Researcher: The target is 4a-hydroxytetrahydrobiopterin dehydratase from an unclassified Crocinitomicaceae bacterium.

Target sequence: MNDSELYKFLNKYNWEIIENQIYKKFIFQNFSKATKFYNLIADEADKKNHHPKVISSYNKLEVFLTTHDEEEITYKDIELGITISNLFNNNYDE

Starting antibody Fv, with heavy (HC) and light (LC) chains each numbered sequentially: VH: QVQLQQSGDDLVKPGASVKLSCKASGYIFKYYYIDWIKQRPGQGLEWIGRISPGNGKTYYNEIFKGKATLTVDISSSTAYIQLSSLSSEDSAVYFCARQRLGNTALDYWGQGTSVTVSS VL: DIQMTQSPASLSASVGETVTITCRTSGDIKNRLAWYQQKQGKSPQLLVYNANKLADGVPSRFSGSGSVTQYTLKISSLQPEDFGNYYCQHYSQSTQTFGGGTKVEIK

The two are predicted to dock like this:
């Protein structure tokens, strides 16, 4: 995967790169909604056999994606990032 | 074009401090780790540490803790290394280098800054 | 910390020859290794990352191989612009370690 393709994903879905991982922070109305979204992420991660690092802080989820086995960001990260973004837009978009 | 432009060479006295700069251009500065590497005359490369500009988080080689301090200024796309309590062992060329996107290998290097510590 | 031993310390070769440089580690680094070239008075340049992946713009006469604790950089058909110093570096832990370097001289 080249940098141009990664930049297109970052711009289209409003992700960024922190500590060599693609990253996005999601903010919810309350803890219950954040928890439900985490469970949606977990279900998709298991289906793809690819899992994020997630930091949960009350109504906020910070999601980090990288491919640890390959020591780089791969298409697996982008595919799950797109899936997570679509889950948010479809279930929590205003 | 990706470029890392380092500050000019420095002649400093023992016990002093020095702050070296590394100005980045041609890419999105906050997305890439910046590493710092020391090379004494005629010697090999020694890793000092790295900084994530996106959140300011640093990692140091243990032997440089207390000697080197890494910082960034996002608005100017500039990374800094401050070297304290300088001694003759600190005389070297200091490089900044950028990690590959999502990978720890160093794909672009600055030209180096020579620091000479003399009494 | 994982130690790196790079060999040979120096070598001399003629243009057109094939040379190899070896980096050995004290523990498994899981292919998290890069090779750099440094010409006299210049900054290092990345040749290979993750043991066997060629960096952009690097000629195909350079190749990396190896696994676990032993890694090799191969330069096929040595060119005049290839002389200089070569370093391996591992990044399998938070502390990064460079090999001691190999000076490649043209006969």
């Amino acid at each position: 995967m080249n940098d141009s393709e990664l930049y297109k994903f970052l711009n289209k879905y409003n992700w960024e790169i922190i500590e060599n991982q693609i990253y996005k922070k999601f903010i919810f109305q309350n803890f219950s909604k954040a928890t439900k979204f985490y469970n949606l992420i977990a279900d998709e991660a298991d289906k793809k056999n690819h899992h994020p690092k997630v930091i949960s802080s009350y109504n906020k989820l910070e999601v980090f994606l990288t491919t640890h086995d390959e020591e780089e960001i791969t298409y697996k990260d982008i595919e799950l990032g797109i899936t997570i973004s679509n889950l948010f837009n479809n279930n929590y978009d205003e | 074009q990706v470029q890392l432009q380092q500050s000019g060479d420095d002649l400093v006295k023992p016990g002093a401090s020095v702050k070296l700069s590394c100005k980045a251009s041609g890419y999105i500065f906050k997305y890439y780790y910046i590493d710092w590497i020391k090379q004494r005359p005629g010697q090999g490369l020694e890793w000092i540490g790295r900084i994530s500009p996106g959140n300011g988080k640093t990692y140091y080689n243990e032997i440089f803790k207390g000697k080197a301090t890494l910082t960034v200024d996002i608005s100017s796309s500039t990374a800094y290394i401050q070297l304290s309590s300088l001694s003759s062992e600190d005389s070297a060329v200091y490089f900044c280098a950028r990690q590959r996107l999502g990978n720890t290998a160093l794909d672009y290097w600055g030209q180096g800054t020579s620091v000479t510590v003399s009494s | 910390d994982i130690q790196m031993t790079q060999s040979p310390a120096s070598l001399s070769a003629s243009v057109g020859e094939t040379v190899t440089i070896t980096c050995r580690t004290s523990g498994d680094i899981k292919n998290r290794l890069a090779w750099y070239q440094q010409k006299q008075g210049k900054s290092p340049q990345l040749l290979v990352y993750n043991a066997n992946k060629l960096a952009d713009g690097v000629p195909s006469r350079f190749s990396g191989s190896g696994s676990v604790t032993q890694y090799t950089l191969k330069i096929s058909s040595l060119q005049p612009e290839d002389f200089g110093n070569y370093y391996c570096q591992h990044y399998s832990q938070s502390t990064q370690t460079f090999g001691g370097g190999t000076k490649v001289e043209i006969k």

Modeller: Every structure and binding effect discussed here is a prediction, and none has been measured.

Researcher: What happens in the first round, with HC Tyr33 to His, HC Asn55 to Ser and HC Leu101 to Met?

Modeller: Predicted affinity is lower. Neither the starting design nor this variant has a reliable pose, so contacts cannot explain why. The starting design remains our template.

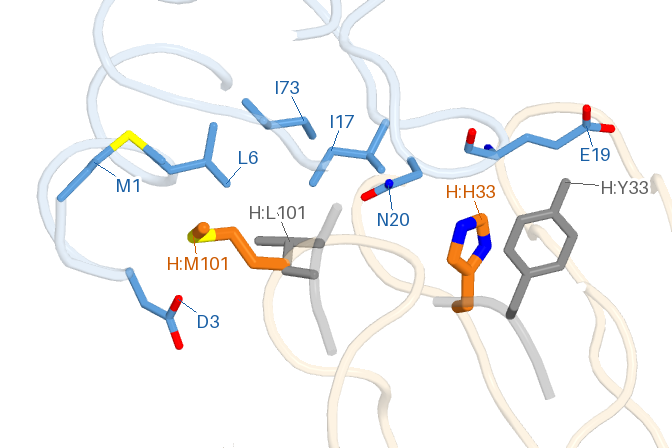
HC Leu101 to Met and HC Tyr33 to His near target Leu6, Ile17 and Glu19, with old side chains gray, new ones orange and target residues blue. Throughout, dashed lines are the polar contacts of just the one model drawn; the discussion ignores those that don't recur across predictions.

Researcher: What about HC Tyr31 to Ile, HC Arg100 to Thr and HC Leu101 to His?

Modeller: These are predicted to diminish binding, and we drop them. Again the placement is too uncertain to interpret.

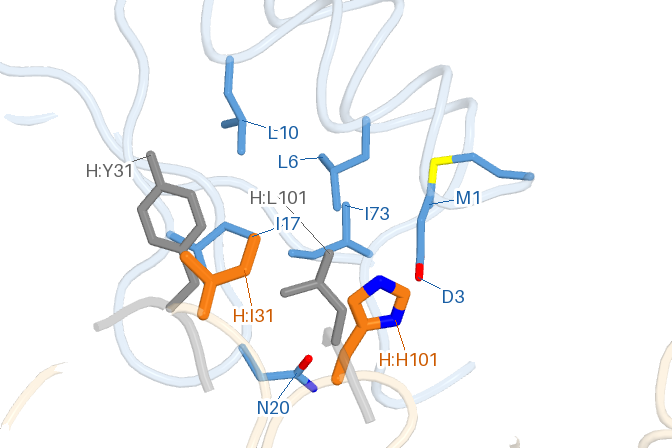
HC Tyr31 to Ile and HC Leu101 to His, with target Leu6, Leu10 and Ile17.

Researcher: And HC Asn103 to Gln, HC Ala105 to Leu and LC Arg32 to Pro?

Modeller: The set is computed to be favorable and becomes the template. A credible pose emerges, in which HC Gln103, in CDR-H3, hydrogen-bonds through its backbone to target Asn20, and also touches and hydrogen-bonds to target Glu72. HC Leu105 and LC Pro32 make no lasting contact, but could shape their loops, so the credit cannot be assigned.

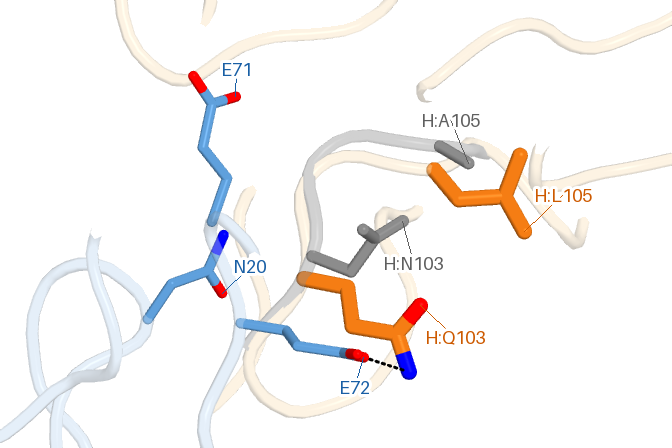
HC Asn103 to Gln and HC Ala105 to Leu, with target Asn20, Glu71 and Glu72.

Researcher: How do HC Tyr31 to Pro, HC Leu101 to Ser and LC Tyr91 to Asp fare?

Modeller: Predicted affinity is far lower, and we keep the template. There, HC Tyr31 lies against target Tyr7, Leu10, Glu16 and Ile17, while HC Leu101 meets target Asp3, Leu6, Tyr7 and Ile17. LC Tyr91 only grazes target Glu71. The variant has no reliable pose, plausibly because two large side chains no longer cover that mostly hydrophobic patch.

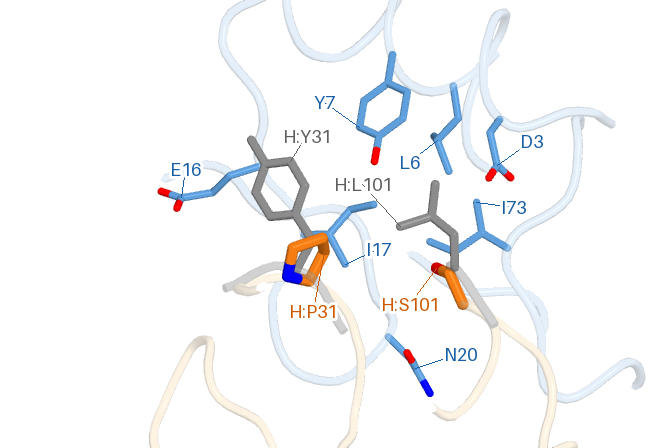
HC Leu101 to Ser and HC Tyr31 to Pro, laid onto the earlier pose, with target Leu6, Tyr7 and Ile17.

Researcher: What does LC Pro32 to Lys do alone?

Modeller: Predicted affinity is essentially unchanged, so proline stays. Where proline had no steady partner, this CDR-L1 lysine touches target Glu70, hydrogen-bonds to its backbone and forms a salt bridge with target Glu72. HC Lys57 also comes to rest against target Glu19. However, LC Gln93 loses its backbone hydrogen bond to target Glu71, which may cancel the gains.

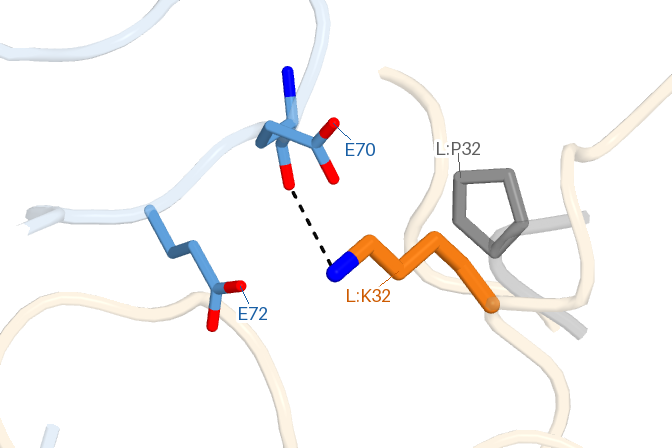
LC Pro32 to Lys, with target Glu70 and Glu72.

Researcher: And HC Asn55 to Arg?

Modeller: It is computed to be strongly unfavorable and is discarded. The CDR-H2 asparagine sits against target Ile18 and hydrogen-bonds to target Glu19; with arginine, the pose becomes uncertain. A positive charge might seem suited to glutamate, but the site probably needs a shorter polar group.

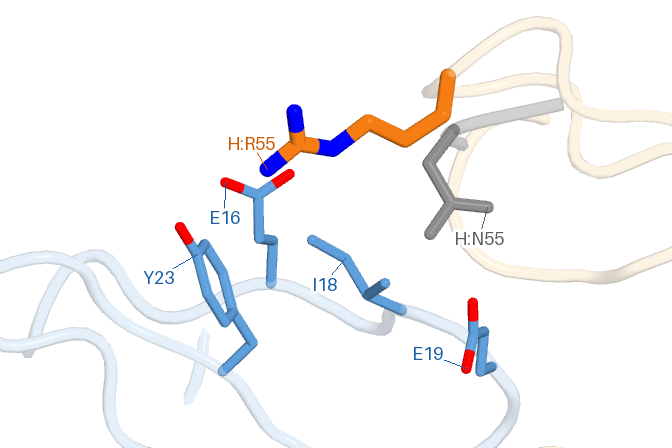
HC Asn55 to Arg, with target Glu16, Ile18 and Glu19.

Researcher: What comes of HC Tyr32 to Leu, HC Gln103 to Ala and LC Ser92 to Gly?

Modeller: They are predicted to diminish binding sharply, so the template stands. Leucine cannot reproduce the hydrogen bond from HC Tyr32 to target Tyr7, and alanine lacks glutamine's reach toward target Glu72. LC Ser92 only brushes target Glu71. With no dependable pose for the variant, the cause remains open.

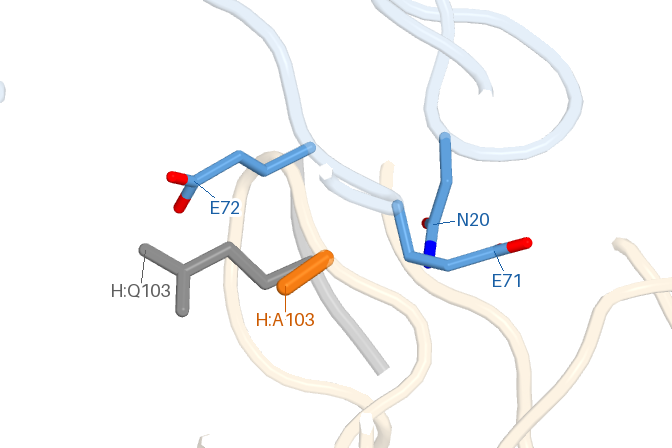
HC Gln103 to Ala, with target Asn20, Glu71 and Glu72.

Researcher: How about HC Tyr33 to Glu, HC Tyr59 to Phe and LC Gln93 to Asn?

Modeller: Predicted affinity is much lower, and none is kept. In the template, HC Tyr33 rests against target Glu19 and Asn20, HC Tyr59 skims that glutamate, and LC Gln93 touches target Glu71 and bonds to it through the backbone. The variant has no convincing placement. Repulsion between HC Glu33 and target Glu19 is a plausible contributor.

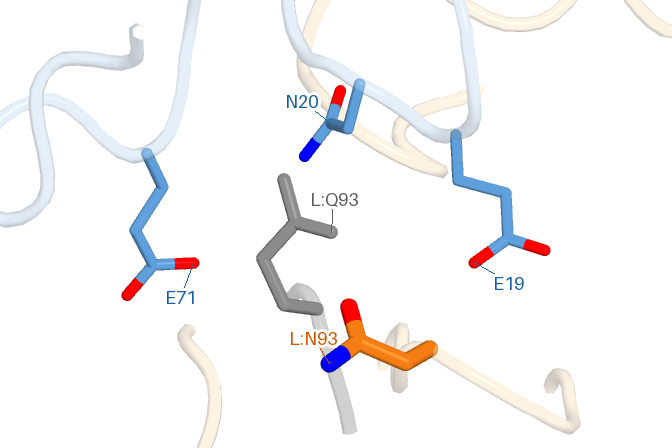
LC Gln93 to Asn, with target Glu19, Asn20 and Glu71.

Researcher: What about HC Tyr33 to Phe, HC Gln103 to Gly and LC Gln93 to Lys?

Modeller: Together they are predicted to boost binding, and we carry them forward. HC Phe33 still covers target Glu19 and Asn20, so the hydroxyl seems dispensable. HC Gly103 gives up target Glu72 but keeps the backbone bond to Asn20. LC Lys93 preserves the contacts with target Glu71 and brings positive charge to an acidic loop, which may help. HC Lys57 trades its salt bridge with target Glu19 for simple packing. No single mutation can claim the gain.

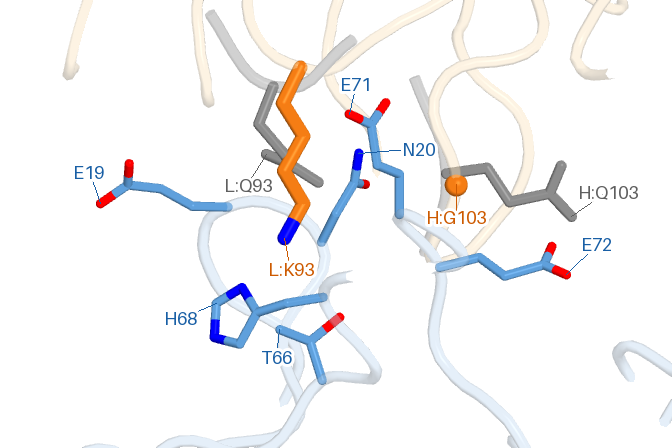
HC Gln103 to Gly and LC Gln93 to Lys, with target Asn20, Glu71 and Glu72.

Researcher: What does LC Pro32 to Lys do on this template?

Modeller: Predicted affinity is higher, and lysine joins the template. It hydrogen-bonds to the backbone of target Glu70, which proline did not reach. LC Ser92 and the backbone of LC Ser94 also gain hydrogen bonds to target Glu71. This time LC position 93 keeps its backbone bond, which may explain why a previously neutral mutation now helps.

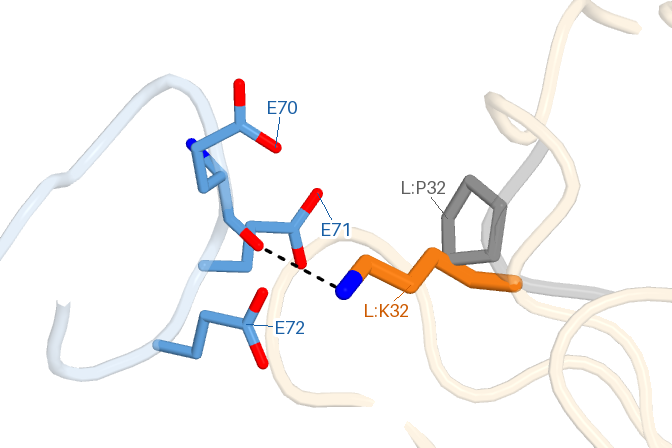
LC Pro32 to Lys, with target Glu70, Glu71 and Glu72.

Researcher: And HC Asp107 to Leu?

Modeller: This is computed to be favorable, and we adopt it. Neither side chain at this CDR-H3 position steadily touches the target, and LC Ser94 loses its bond to target Glu71, so contacts do not explain the gain. Removing negative charge from a binder facing an acidic surface might help, as might altered loop shape.

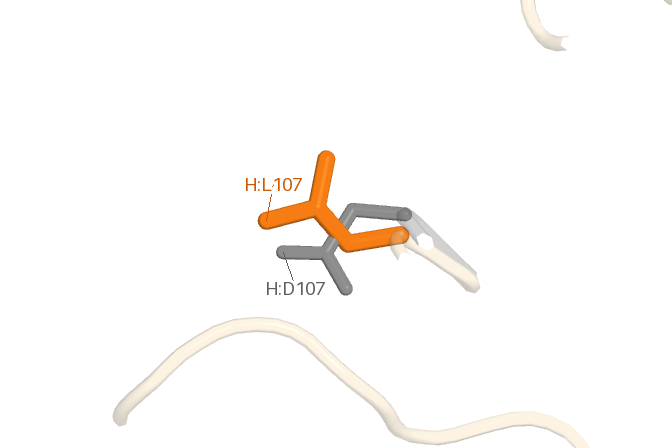
HC Asp107 to Leu, with no target residue close enough to draw.

Researcher: What happens with HC Tyr31 to Asn, HC Lys57 to Arg and HC Thr104 to Asn?

Modeller: The combination is predicted to diminish binding greatly and is set aside. HC Asn31 abandons tyrosine's contacts with target Tyr7 and Leu10, instead touching target Ile18 and bonding to the backbones of Ile17 and Glu19. HC Arg57 loses lysine's contact with target Glu19. HC Asn104 hydrogen-bonds to target Asn20 and Glu71, which threonine only grazed. Meanwhile, HC Ile28 and HC Tyr32 both let go of target Tyr7.

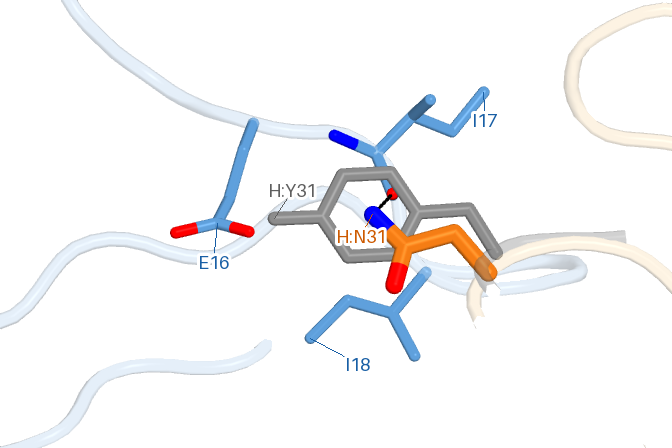
HC Tyr31 to Asn, with the old binder laid onto the new pose beside target Glu16, Ile17 and Ile18.

Researcher: And HC Tyr31 to Asn by itself?

Modeller: Predicted affinity is again far lower, so tyrosine stays. The pose shifts, with asparagine bonding to target Glu16 and the backbones of Ile17 and Glu19, and HC Arg100 forming a salt bridge with target Asp3. But the same contacts with target Tyr7 and Leu10 vanish, and HC Phe33 leaves target Asn20. This mutation alone suffices for a large loss, suggesting that new polar bonds cannot replace the ring's hydrophobic packing.

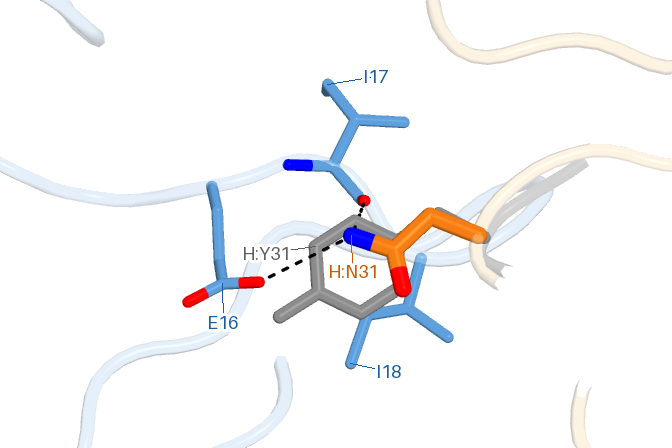
HC Tyr31 to Asn alone, with the old binder laid onto the new pose beside target Glu16, Ile17 and Ile18.

Researcher: What if HC Tyr31 to Asn comes with HC Lys57 to Arg and LC Gln96 to Tyr?

Modeller: That is computed to be unfavorable, though less severely, and the template holds. HC Asn31 again binds along target Glu16 to Glu19, the hold on target Tyr7 is lost, and HC Arg57 has no steady partner. LC position 96 makes no lasting contact before or after, so the milder loss has no clear explanation.

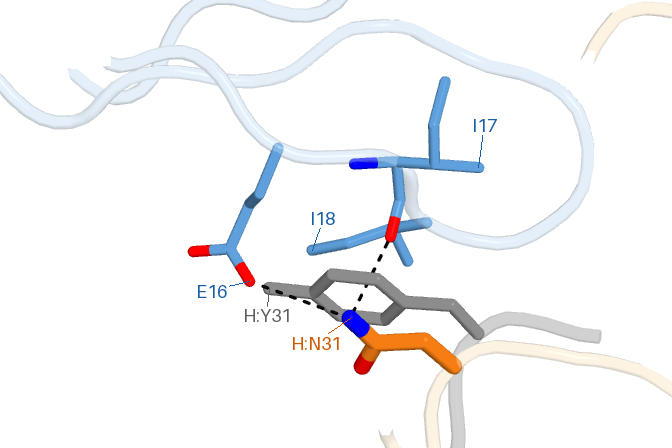
HC Tyr31 to Asn in this combination, with the old binder laid onto the new pose beside target Glu16, Ile17 and Ile18.

Researcher: How do HC Ile28 to Phe, HC Phe33 to Met and HC Gly103 to Ser compare?

Modeller: Predicted affinity is lower, so we leave them out. HC Phe28 merely brushes target Tyr7, where isoleucine sat firmly. HC Met33 keeps its contacts with target Glu19 and Asn20, and HC Ser103 keeps the backbone bond, but HC Tyr59 slips off target Glu19. Looser packing may be responsible.

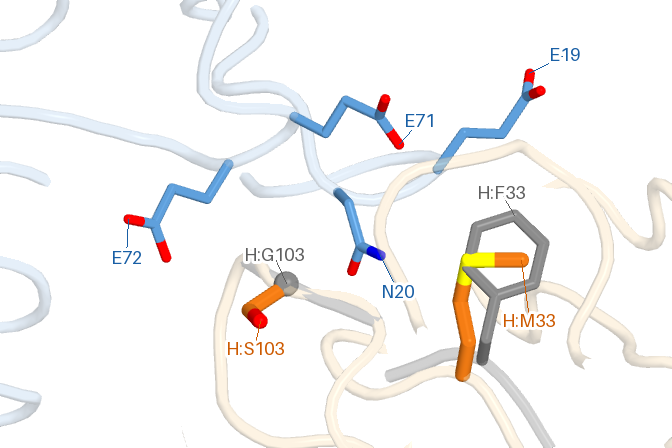
HC Phe33 to Met and HC Gly103 to Ser, with target Glu19, Asn20 and Glu72.

Researcher: What about HC Lys57 to Leu, LC Ser92 to Asn and LC Lys93 to Arg?

Modeller: They are predicted to diminish binding and are not kept. HC Leu57 still touches target Glu19, but without a complementary charge, while HC Ser52 loses its bond to that residue's backbone and HC Tyr59 its packing. LC Asn92, like serine, only skims target Glu71. LC Arg93 retains lysine's contacts and adds a hydrogen bond to target Thr66, apparently too little to compensate.

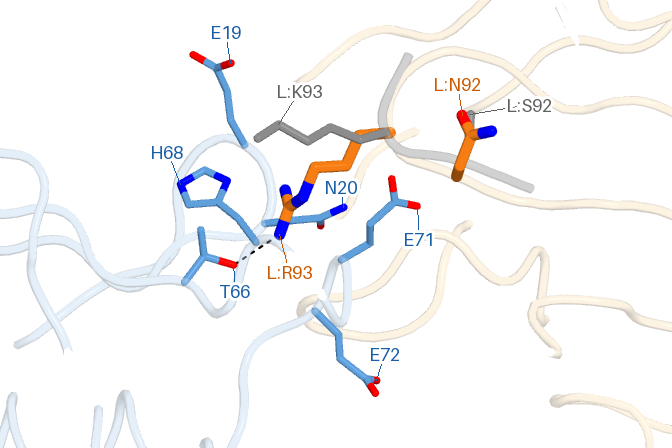
LC Lys93 to Arg and LC Ser92 to Asn, with target Thr66, His68 and Glu71.

Researcher: And HC Asn55 to Phe?

Modeller: It is computed to be highly unfavorable, and asparagine stays. Phenylalanine still touches target Ile18 and Glu19 but cannot hydrogen-bond to the glutamate. HC Ser52, Lys57 and Tyr59 also lose contacts with it. As with arginine, a bulky residue here seems to disrupt the pocket around target Glu19.

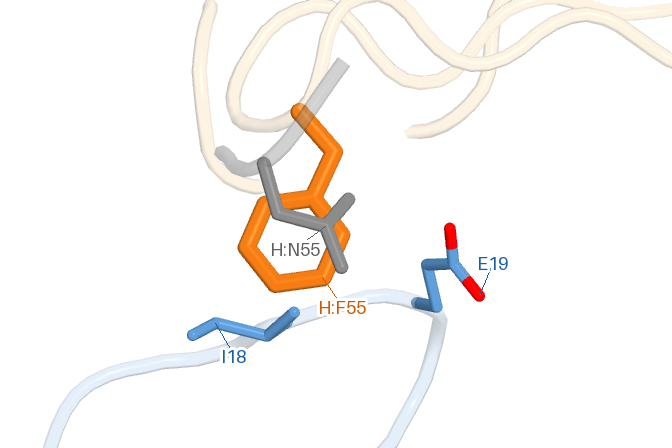
HC Asn55 to Phe, with target Ile18 and Glu19.

Researcher: Which design is best overall?

Modeller: The template that gained HC Leu107, with a confidently modelled interface and far higher predicted affinity than the start. It carries HC Tyr33 to Phe, Asn103 to Gly, Ala105 to Leu and Asp107 to Leu, plus LC Arg32 to Lys and Gln93 to Lys.

Its sequence is: VH: QVQLQQSGDDLVKPGASVKLSCKASGYIFKYYFIDWIKQRPGQGLEWIGRISPGNGKTYYNEIFKGKATLTVDISSSTAYIQLSSLSSEDSAVYFCARQRLGGTLLLYWGQGTSVTVSS VL: DIQMTQSPASLSASVGETVTITCRTSGDIKNKLAWYQQKQGKSPQLLVYNANKLADGVPSRFSGSGSVTQYTLKISSLQPEDFGNYYCQHYSKSTQTFGGGTKVEIK

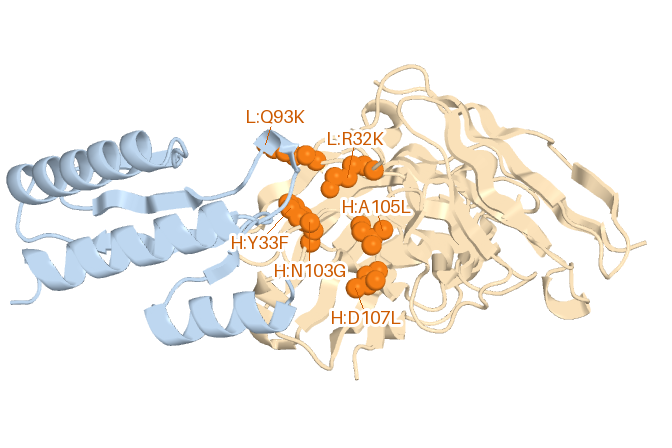
The whole final complex, with the target pale blue, the binder pale orange and side chains that differ from the start as orange spheres.

Researcher: What does this target want from a binder?

Modeller: The predictions favor large hydrophobic side chains over target Leu6, Tyr7, Leu10 and Ile17, supplied by HC Tyr31 and Leu101 with help from Ile28, while HC Tyr32 hydrogen-bonds to target Tyr7. Around target Glu19, they favor compact polar residues at HC 52 and 55, flanked by HC Phe33, Lys57 and Tyr59. The backbones of HC Gly102 and Gly103 bond to target Ile73 and Asn20, respectively. Positive side chains suit the acidic edges, with HC Lys30 at target Glu16, HC Arg100 at Glu72, and LC Lys32 and Lys93 at Glu70 and Glu71.

They argue most clearly against bulk at HC 55 and against trading the HC Tyr31 ring for a small polar group, even one that adds hydrogen bonds. Acidic residues facing the target's glutamates also look unwise, though that evidence comes from combined mutations.